The target is a cell wall hydrolase SleB domain-containing protein from Sphingomonadales.

Target sequence: MKSDNKESAIIFKPGTGSFVNEVPKAETENSQQDIVEDANGASSLQELVSMQNTDINLSEEMHCLAGTIFFESKGESLAGQLAVAKVVLNRASSGRFPGSICGVVYQRSQFSFVRGGKMPKINTSKKSWKNAVAIAQIAMNDSWDSKVENALYFHATHVSPGWRKQRIGRIDNHVFYR

Starting minibinder sequence: EEIVGTESRNPDVDDDDFLLFKDSRGERIYLSGDPELDKDGYLRDDDNRVFALVRIEDLPDGRRKYYFRRVR

Co-folded model of the target and the binder:
Amino acid sequence: MKSDNKESAIIFKPGTGSFVNEVPKAETENSQQDIVEDANGASSLQELVSMQNTDINLSEEMHCLAGTIFFESKGESLAGQLAVAKVVLNRASSGRFPGSICGVVYQRSQFSFVRGGKMPKINTSKKSWKNAVAIAQIAMNDSWDSKVENALYFHATHVSPGWRKQRIGRIDNHVFYR
Amino acid sequence: EEIVGTESRNPDVDDDDFLLFKDSRGERIYLSGDPELDKDGYLRDDDNRVFALVRIEDLPDGRRKYYFRRVR
Repeated sequence: MKSDNKESAIIFKPGTGSFVNEVPKAETENSQQDIVEDANGASSLQELVSMQNTDINLSEEMHCLAGTIFFESKGESLAGQLAVAKVVLNRASSGRFPGSICGVVYQRSQFSFVRGGKMPKINTSKKSWKNAVAIAQIAMNDSWDSKVENALYFHATHVSPGWRKQRIGRIDNHVFYR
Repeated sequence: EEIVGTESRNPDVDDDDFLLFKDSRGERIYLSGDPELDKDGYLRDDDNRVFALVRIEDLPDGRRKYYFRRVR
């Protein structure tokens, strides 16, 4: 696992996309303004996902991110998948977790799909994998905002962890915290 | 060893249906390679585990639960 590329480990930017990119422009009123920074021409997350080229070779870091989305987001909408991706990226850049995406993903006891330090093999022909890759690209490019953009933690809605962290919101079957 | 796969899907997205697997304690489990149930009632993951279908339960909402027992 460790033979990863240091370039991948440097791709952190906690504040780079989360807040700044919007230099919002004025207020046009509405239906279009929210697409300014999200929109590479898209008016919905589903449309933006459909615009991604997912037939590519993934770096090790991108594979770790997409794999985490794939396994943690079973049962979740695209917005829920993006939220999971944002948590992983936020952790990697926070200074309080491992400083690479794969380091965050393989951190002990953090993701139940990781067993023995390994990610299960993925059937990459599935639409869900292609969607996870697209969401990983969108999250890395910070091209769509999430209502839980700054989250660092989440749990399934049926779990009661007793955390004293600040709750930010719920998407589908996950509750997100800072 | 017994496991249960419940028919599931991601909401609001055009995606493949899948079985969501849990062990007998209700904990999520993940099968390597995303195996599918074959015509003879077997599920084989990429770690050489084989599970035989032993029972199907129809849920009130139209979904099915598939019960498997590990046989290899």

Every structure described here, and every gain, loss or lack of change in affinity, is a computational estimate rather than a measurement.

## Round 1: N10Q

N10Q caused a large decrease in predicted affinity relative to the starting design, the first baseline. In a binder loop, N10 had hydrogen-bonded to the backbone of target G75 and E76 and rested against G75. The variant could not be placed reliably. Glutamine keeps the amide but adds a methylene, so it may have overshot these backbone partners.

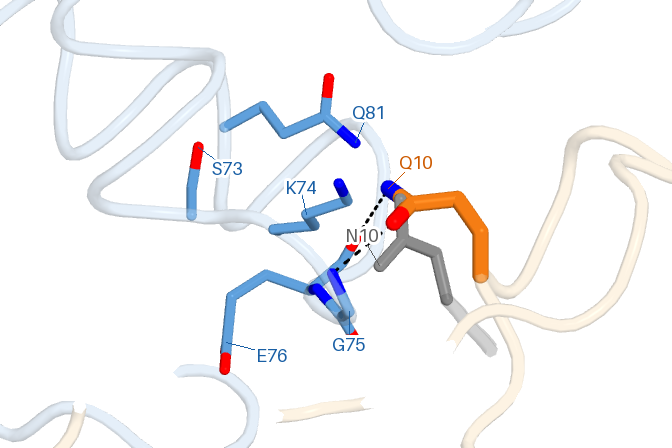
Binder change N10Q near target K74, G75 and E76, with the old side chain gray, the new one orange and target residues blue. In every panel, a dashed line is a polar contact in that particular model; only those that persist from model to model count as bonds in the text.

## Round 2: D34L

D34L was predicted to be very harmful. The binder's loop residue D34 had lain against target F70, N123 and K126 and hydrogen-bonded to the N123 backbone. No dependable binding mode emerged with leucine, which is bulkier and cannot form side-chain hydrogen bonds. Nearby F70 apparently did not make this a good site for it.

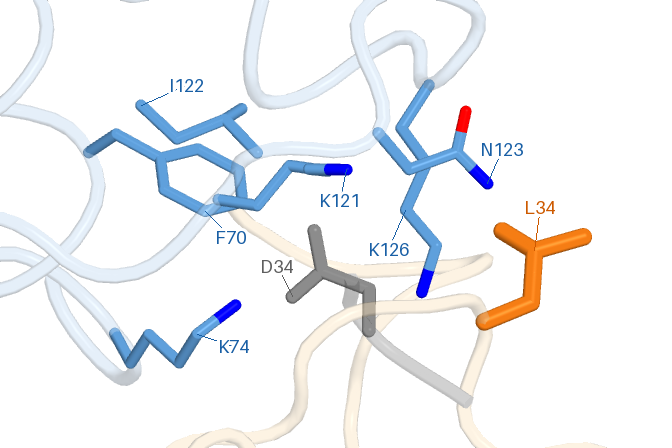
D34L overlaid on the baseline pose, with target F70, N123 and K126.

## Round 3: N10M

Predicted affinity fell sharply with N10M, and the binder's position became uncertain. Methionine lacks the amide that had engaged the backbone of target G75 and E76. Since glutamine had kept that group and also fared poorly, asparagine's compact shape probably mattered as well as its polarity.

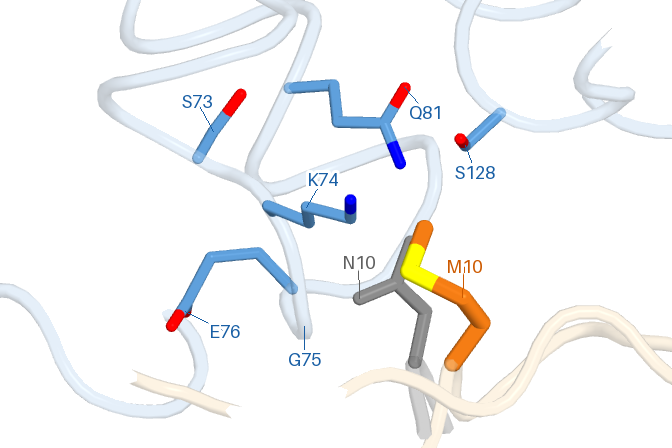
N10M beside target K74, G75 and E76.

## Round 4: D34N

D34N also lowered predicted affinity greatly, leaving no trustworthy model of the complex. Asparagine is about the size of aspartate but neutral, and it presents a hydrogen-bond donor in place of one oxygen. That may have upset the fit against target N123 and K126, though the contacts did not establish a cause.

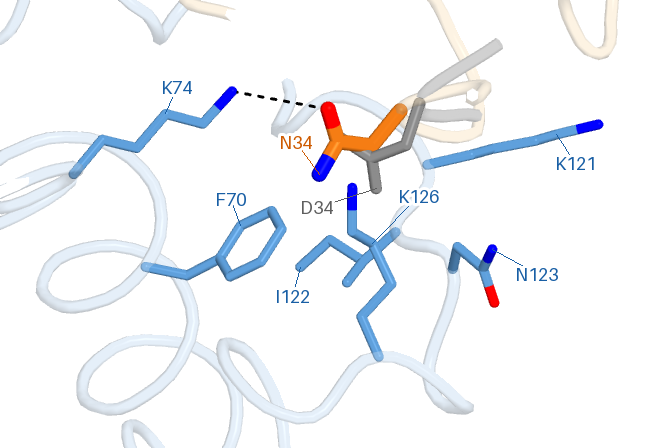
D34N with target F70, N123 and K126.

## Round 5: D34S

D34S increased predicted affinity and became the baseline. Serine stayed against target K126 but gave up aspartate's contacts with F70 and N123, and the binder shifted. Binder S8 gained a hydrogen bond to the target K74 backbone, while binder N10 and V13 settled against target S77. Binder N10 lost its hydrogen bond to target G75, and binder P11 left target E76 and S77.

The charge at position 34 was therefore dispensable. Serine, smaller than aspartate, asparagine or leucine, may have made room for a better overall fit.

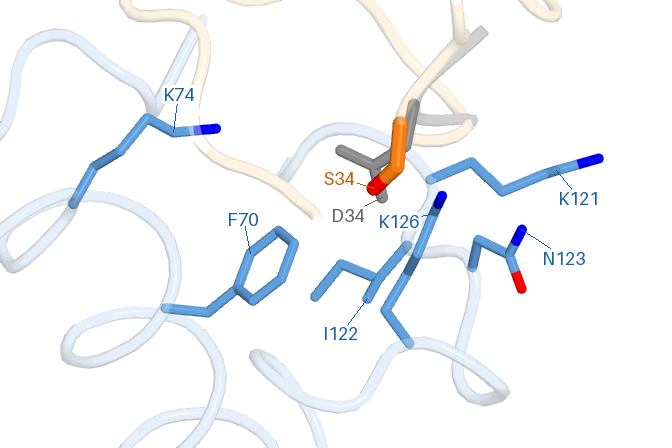
D34S with target F70, N123 and K126.

## Round 6: L19K

Adding L19K to the new baseline was predicted to be strongly harmful. L19, in the binder's second strand, had hydrogen-bonded through its backbone to target K74, and the variant had no reliable placement. Lysine retains that backbone, so any effect was probably indirect: it may have repelled K74 or weakened the binder's own packing.

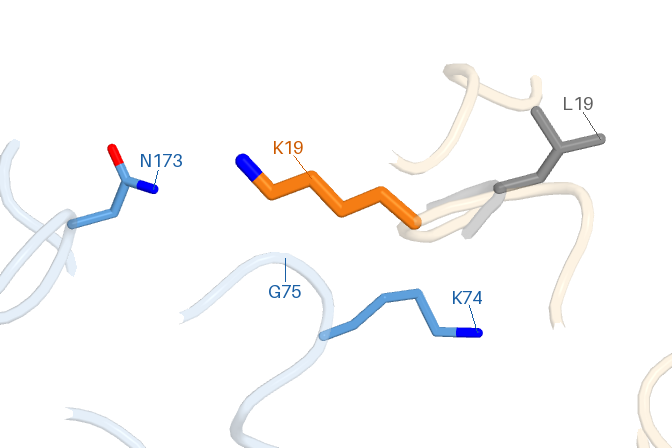
L19K overlaid on the baseline pose, near target K74, G75 and N173.

## Round 7: S32M

S32M brought a steep drop in predicted affinity. The small binder loop residue S32 had sat against target K121, and with methionine the complex could not be modelled convincingly. The longer side chain may have crowded the spot where neighbouring binder G33 formed a backbone-to-backbone hydrogen bond with K121.

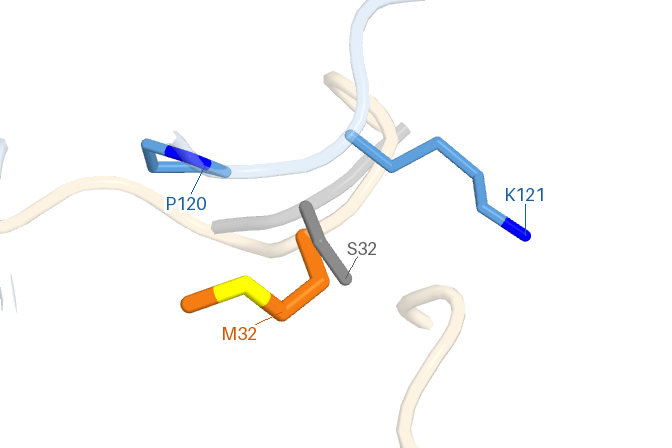
S32M overlaid on the baseline pose, beside target P120 and K121.

## Round 8: D12E

Although chemically conservative, D12E was predicted to be very harmful. The backbone of binder loop residue D12 had hydrogen-bonded to Q46 in a target helix. Glutamate preserves both backbone and charge, yet the binding mode became uncertain. The contacts did not explain this.

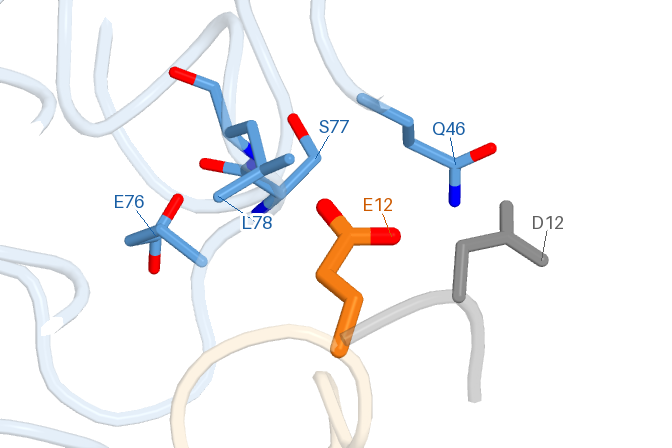
D12E overlaid on the baseline pose, with target Q46, E76, S77 and L78.

## Round 9: R28K

Predicted affinity decreased substantially with R28K. Binder loop residue R28 had only grazed target F71 and S112, and lysine made no lasting target contact. Elsewhere, binder S8 and D17 both lost their hydrogen bonds with target K74. Arginine may have helped hold the binder in a shape that supported those bonds, a role lysine's charge alone could not fill.

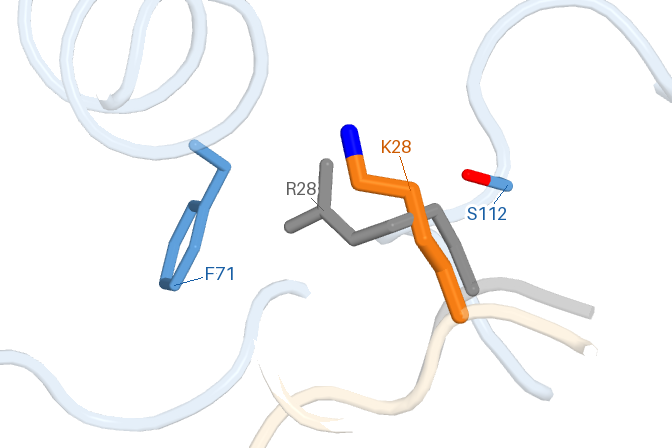
R28K near target F71 and S112.

## Round 10: Y30D

Y30D was predicted to do considerable harm. From a binder loop, Y30 had packed against target F71, S112 and F113 and hydrogen-bonded to S112. No credible arrangement was found with aspartate. A short, charged side chain probably could not replace a broad ring against the phenylalanines.

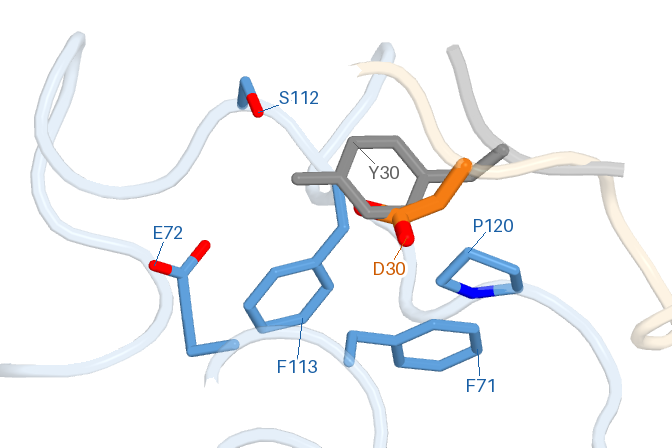
Y30D with target F71, S112 and F113.

## Round 11: Y30M

Y30M likewise produced a large decrease in predicted affinity, with the binder's placement in doubt. Methionine is hydrophobic, but it lacks the flat ring and the hydroxyl that tyrosine had presented to target F71, F113 and S112. Together, the substitutions suggested that this patch needed aromatic shape, hydrogen bonding or both.

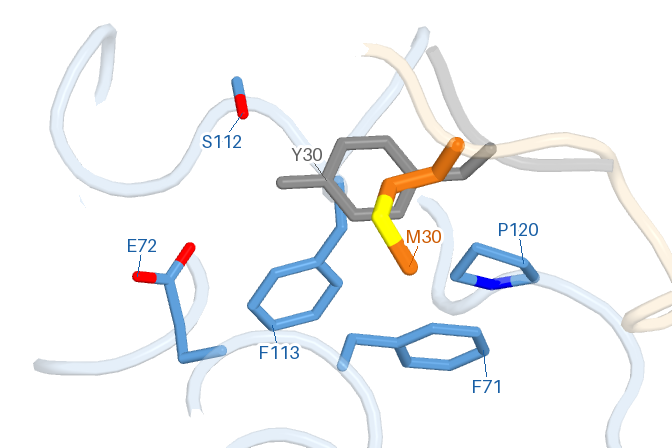
Y30M with target F71, S112 and F113.

## Round 12: D16W

With D16W, predicted affinity dropped markedly. Binder loop residue D16 had nestled against target K126 and K127 and hydrogen-bonded to the backbone of K127 and S128. The variant yielded no dependable complex. A small carboxylate suits backbone NH groups among lysines, whereas tryptophan was probably too large and could not accept the same bonds.

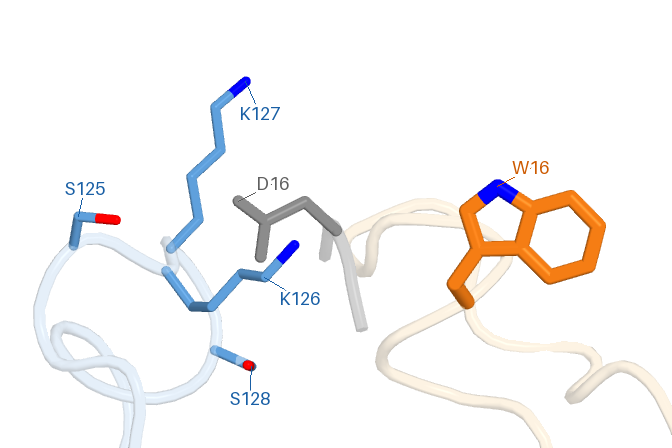
D16W overlaid on the baseline pose, beside target K126, K127 and S128.

## Round 13: D12M

D12M was predicted to be highly harmful, and the binder again lacked a well-defined position. The backbone bond to target Q46 did not directly require a particular side chain. Because glutamate and methionine both fared badly, the short aspartate may have been shaping the binder's own loop.

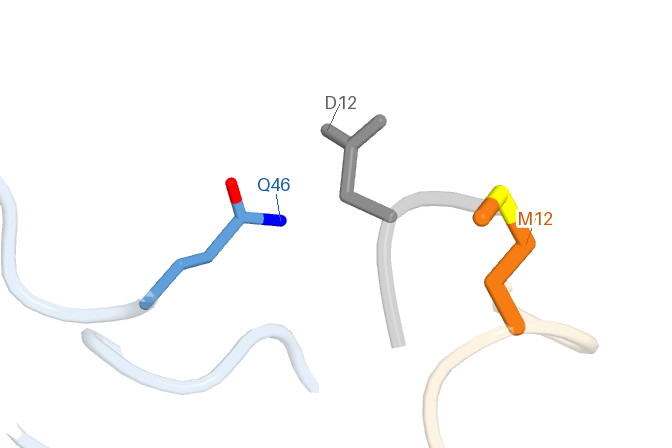
D12M overlaid on the baseline pose, near target Q46.

## Round 14: R9E

The charge reversal R9E greatly decreased predicted affinity. Binder loop residue R9 had only brushed target G75, too slight a contact to explain why the variant could not be positioned reliably. An extra negative charge may have disturbed an already acidic binder loop.

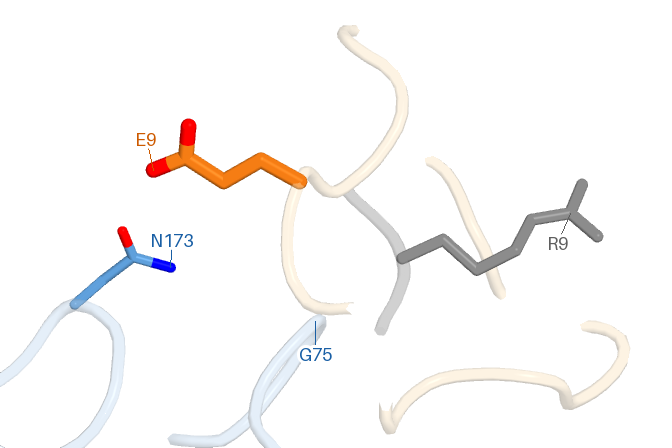
R9E overlaid on the baseline pose, near target G75 and N173.

## Round 15: D16E

D16E was also predicted to be very harmful and gave no convincing binding mode. Glutamate kept the negative charge that suited target K126 and K127, but carried it one methylene farther out. Taken with the tryptophan result, this suggested that bonding to the K127 and S128 backbone depended on aspartate's short reach.

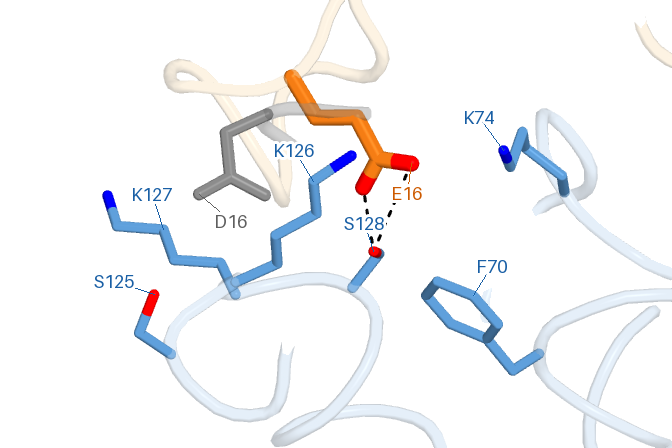
D16E beside target K126, K127 and S128.

## Round 16: D46Q

D46Q was predicted to be helpful and joined D34S in the baseline. Binder loop residue D46 had formed a salt bridge with target K121 in the starting design, but by this stage made only marginal contact. The new glutamine hydrogen-bonded to K121 through its own backbone, and binder D47 gained a salt bridge to the same lysine. Removing one of the adjacent negative charges may have let the loop present the other more effectively.

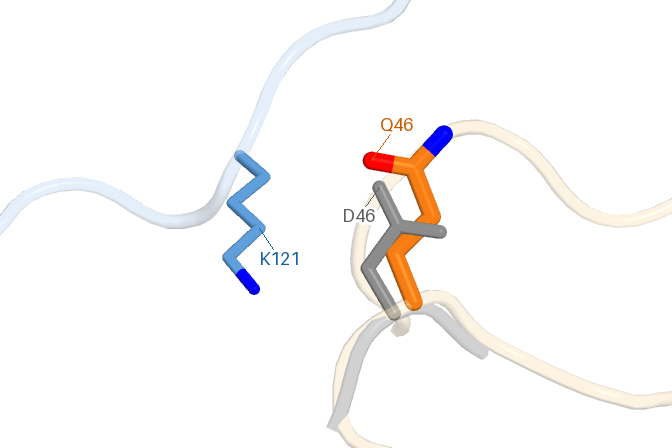
Binder change D46Q beside target K121.

## Round 17: N10I

N10I sharply reduced predicted affinity against the updated baseline. Binder N10 had been resting on target E76 and S77, and isoleucine left the binding mode unresolved. A branched, nonpolar side chain probably suited this polar loop poorly. With glutamine and methionine also disfavored earlier, a compact polar residue appeared to fit best.

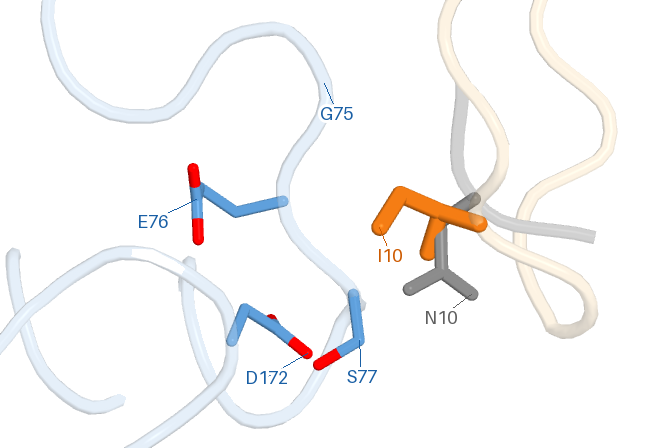
N10I with target G75, E76 and S77.

## The final design

The best design carried D34S and D46Q. Its predicted affinity was far higher than that of the starting design, and its interface was modelled with confidence.

Final sequence: EEIVGTESRNPDVDDDDFLLFKDSRGERIYLSGSPELDKDGYLRDQDNRVFALVRIEDLPDGRRKYYFRRVR

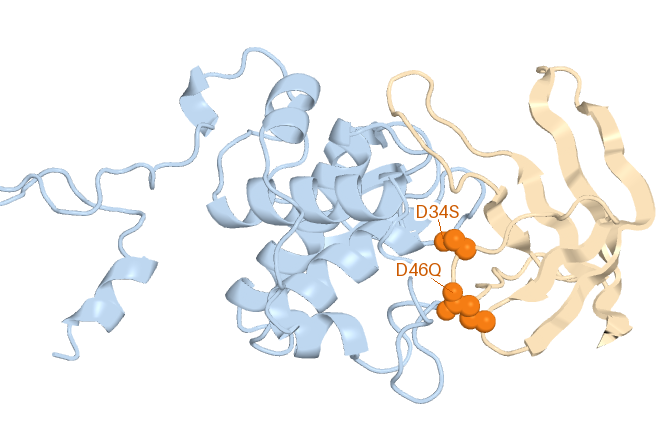
The final complex, with the target pale blue, the binder pale orange and the side chains that differ from the start shown as orange spheres.

## What the target wants

The predictions favored a binder that engaged the target mainly through short polar and acidic loop residues, with tyrosine at binder position 30 covering target F71, S112 and F113. Aspartate was preferred at binder position 16, against the backbone of target K127 and S128, and asparagine at position 10, against target E76 and S77. Serine suited binder positions 32 and 34, beside target K121 and K126. At binder position 46, glutamine was favored over aspartate, with D47 supplying the charge for target K121.

The final model also paired binder D14, D17 and E36 with target K127, K74 and K126, respectively. Binder S8 and G33 bonded to the backbone of target K74 and K121, and binder V13 lay against target S77 and L78. None of these binder positions was varied, so their preferences remained untested.

The predictions argued against longer or bulkier side chains at binder positions 10, 12, 16, 32 and 34, even when the charge or functional group was preserved, and against losing the tyrosine. They also favored keeping binder R9, D12, L19 and R28, whose light or backbone-only contacts understated their modelled importance.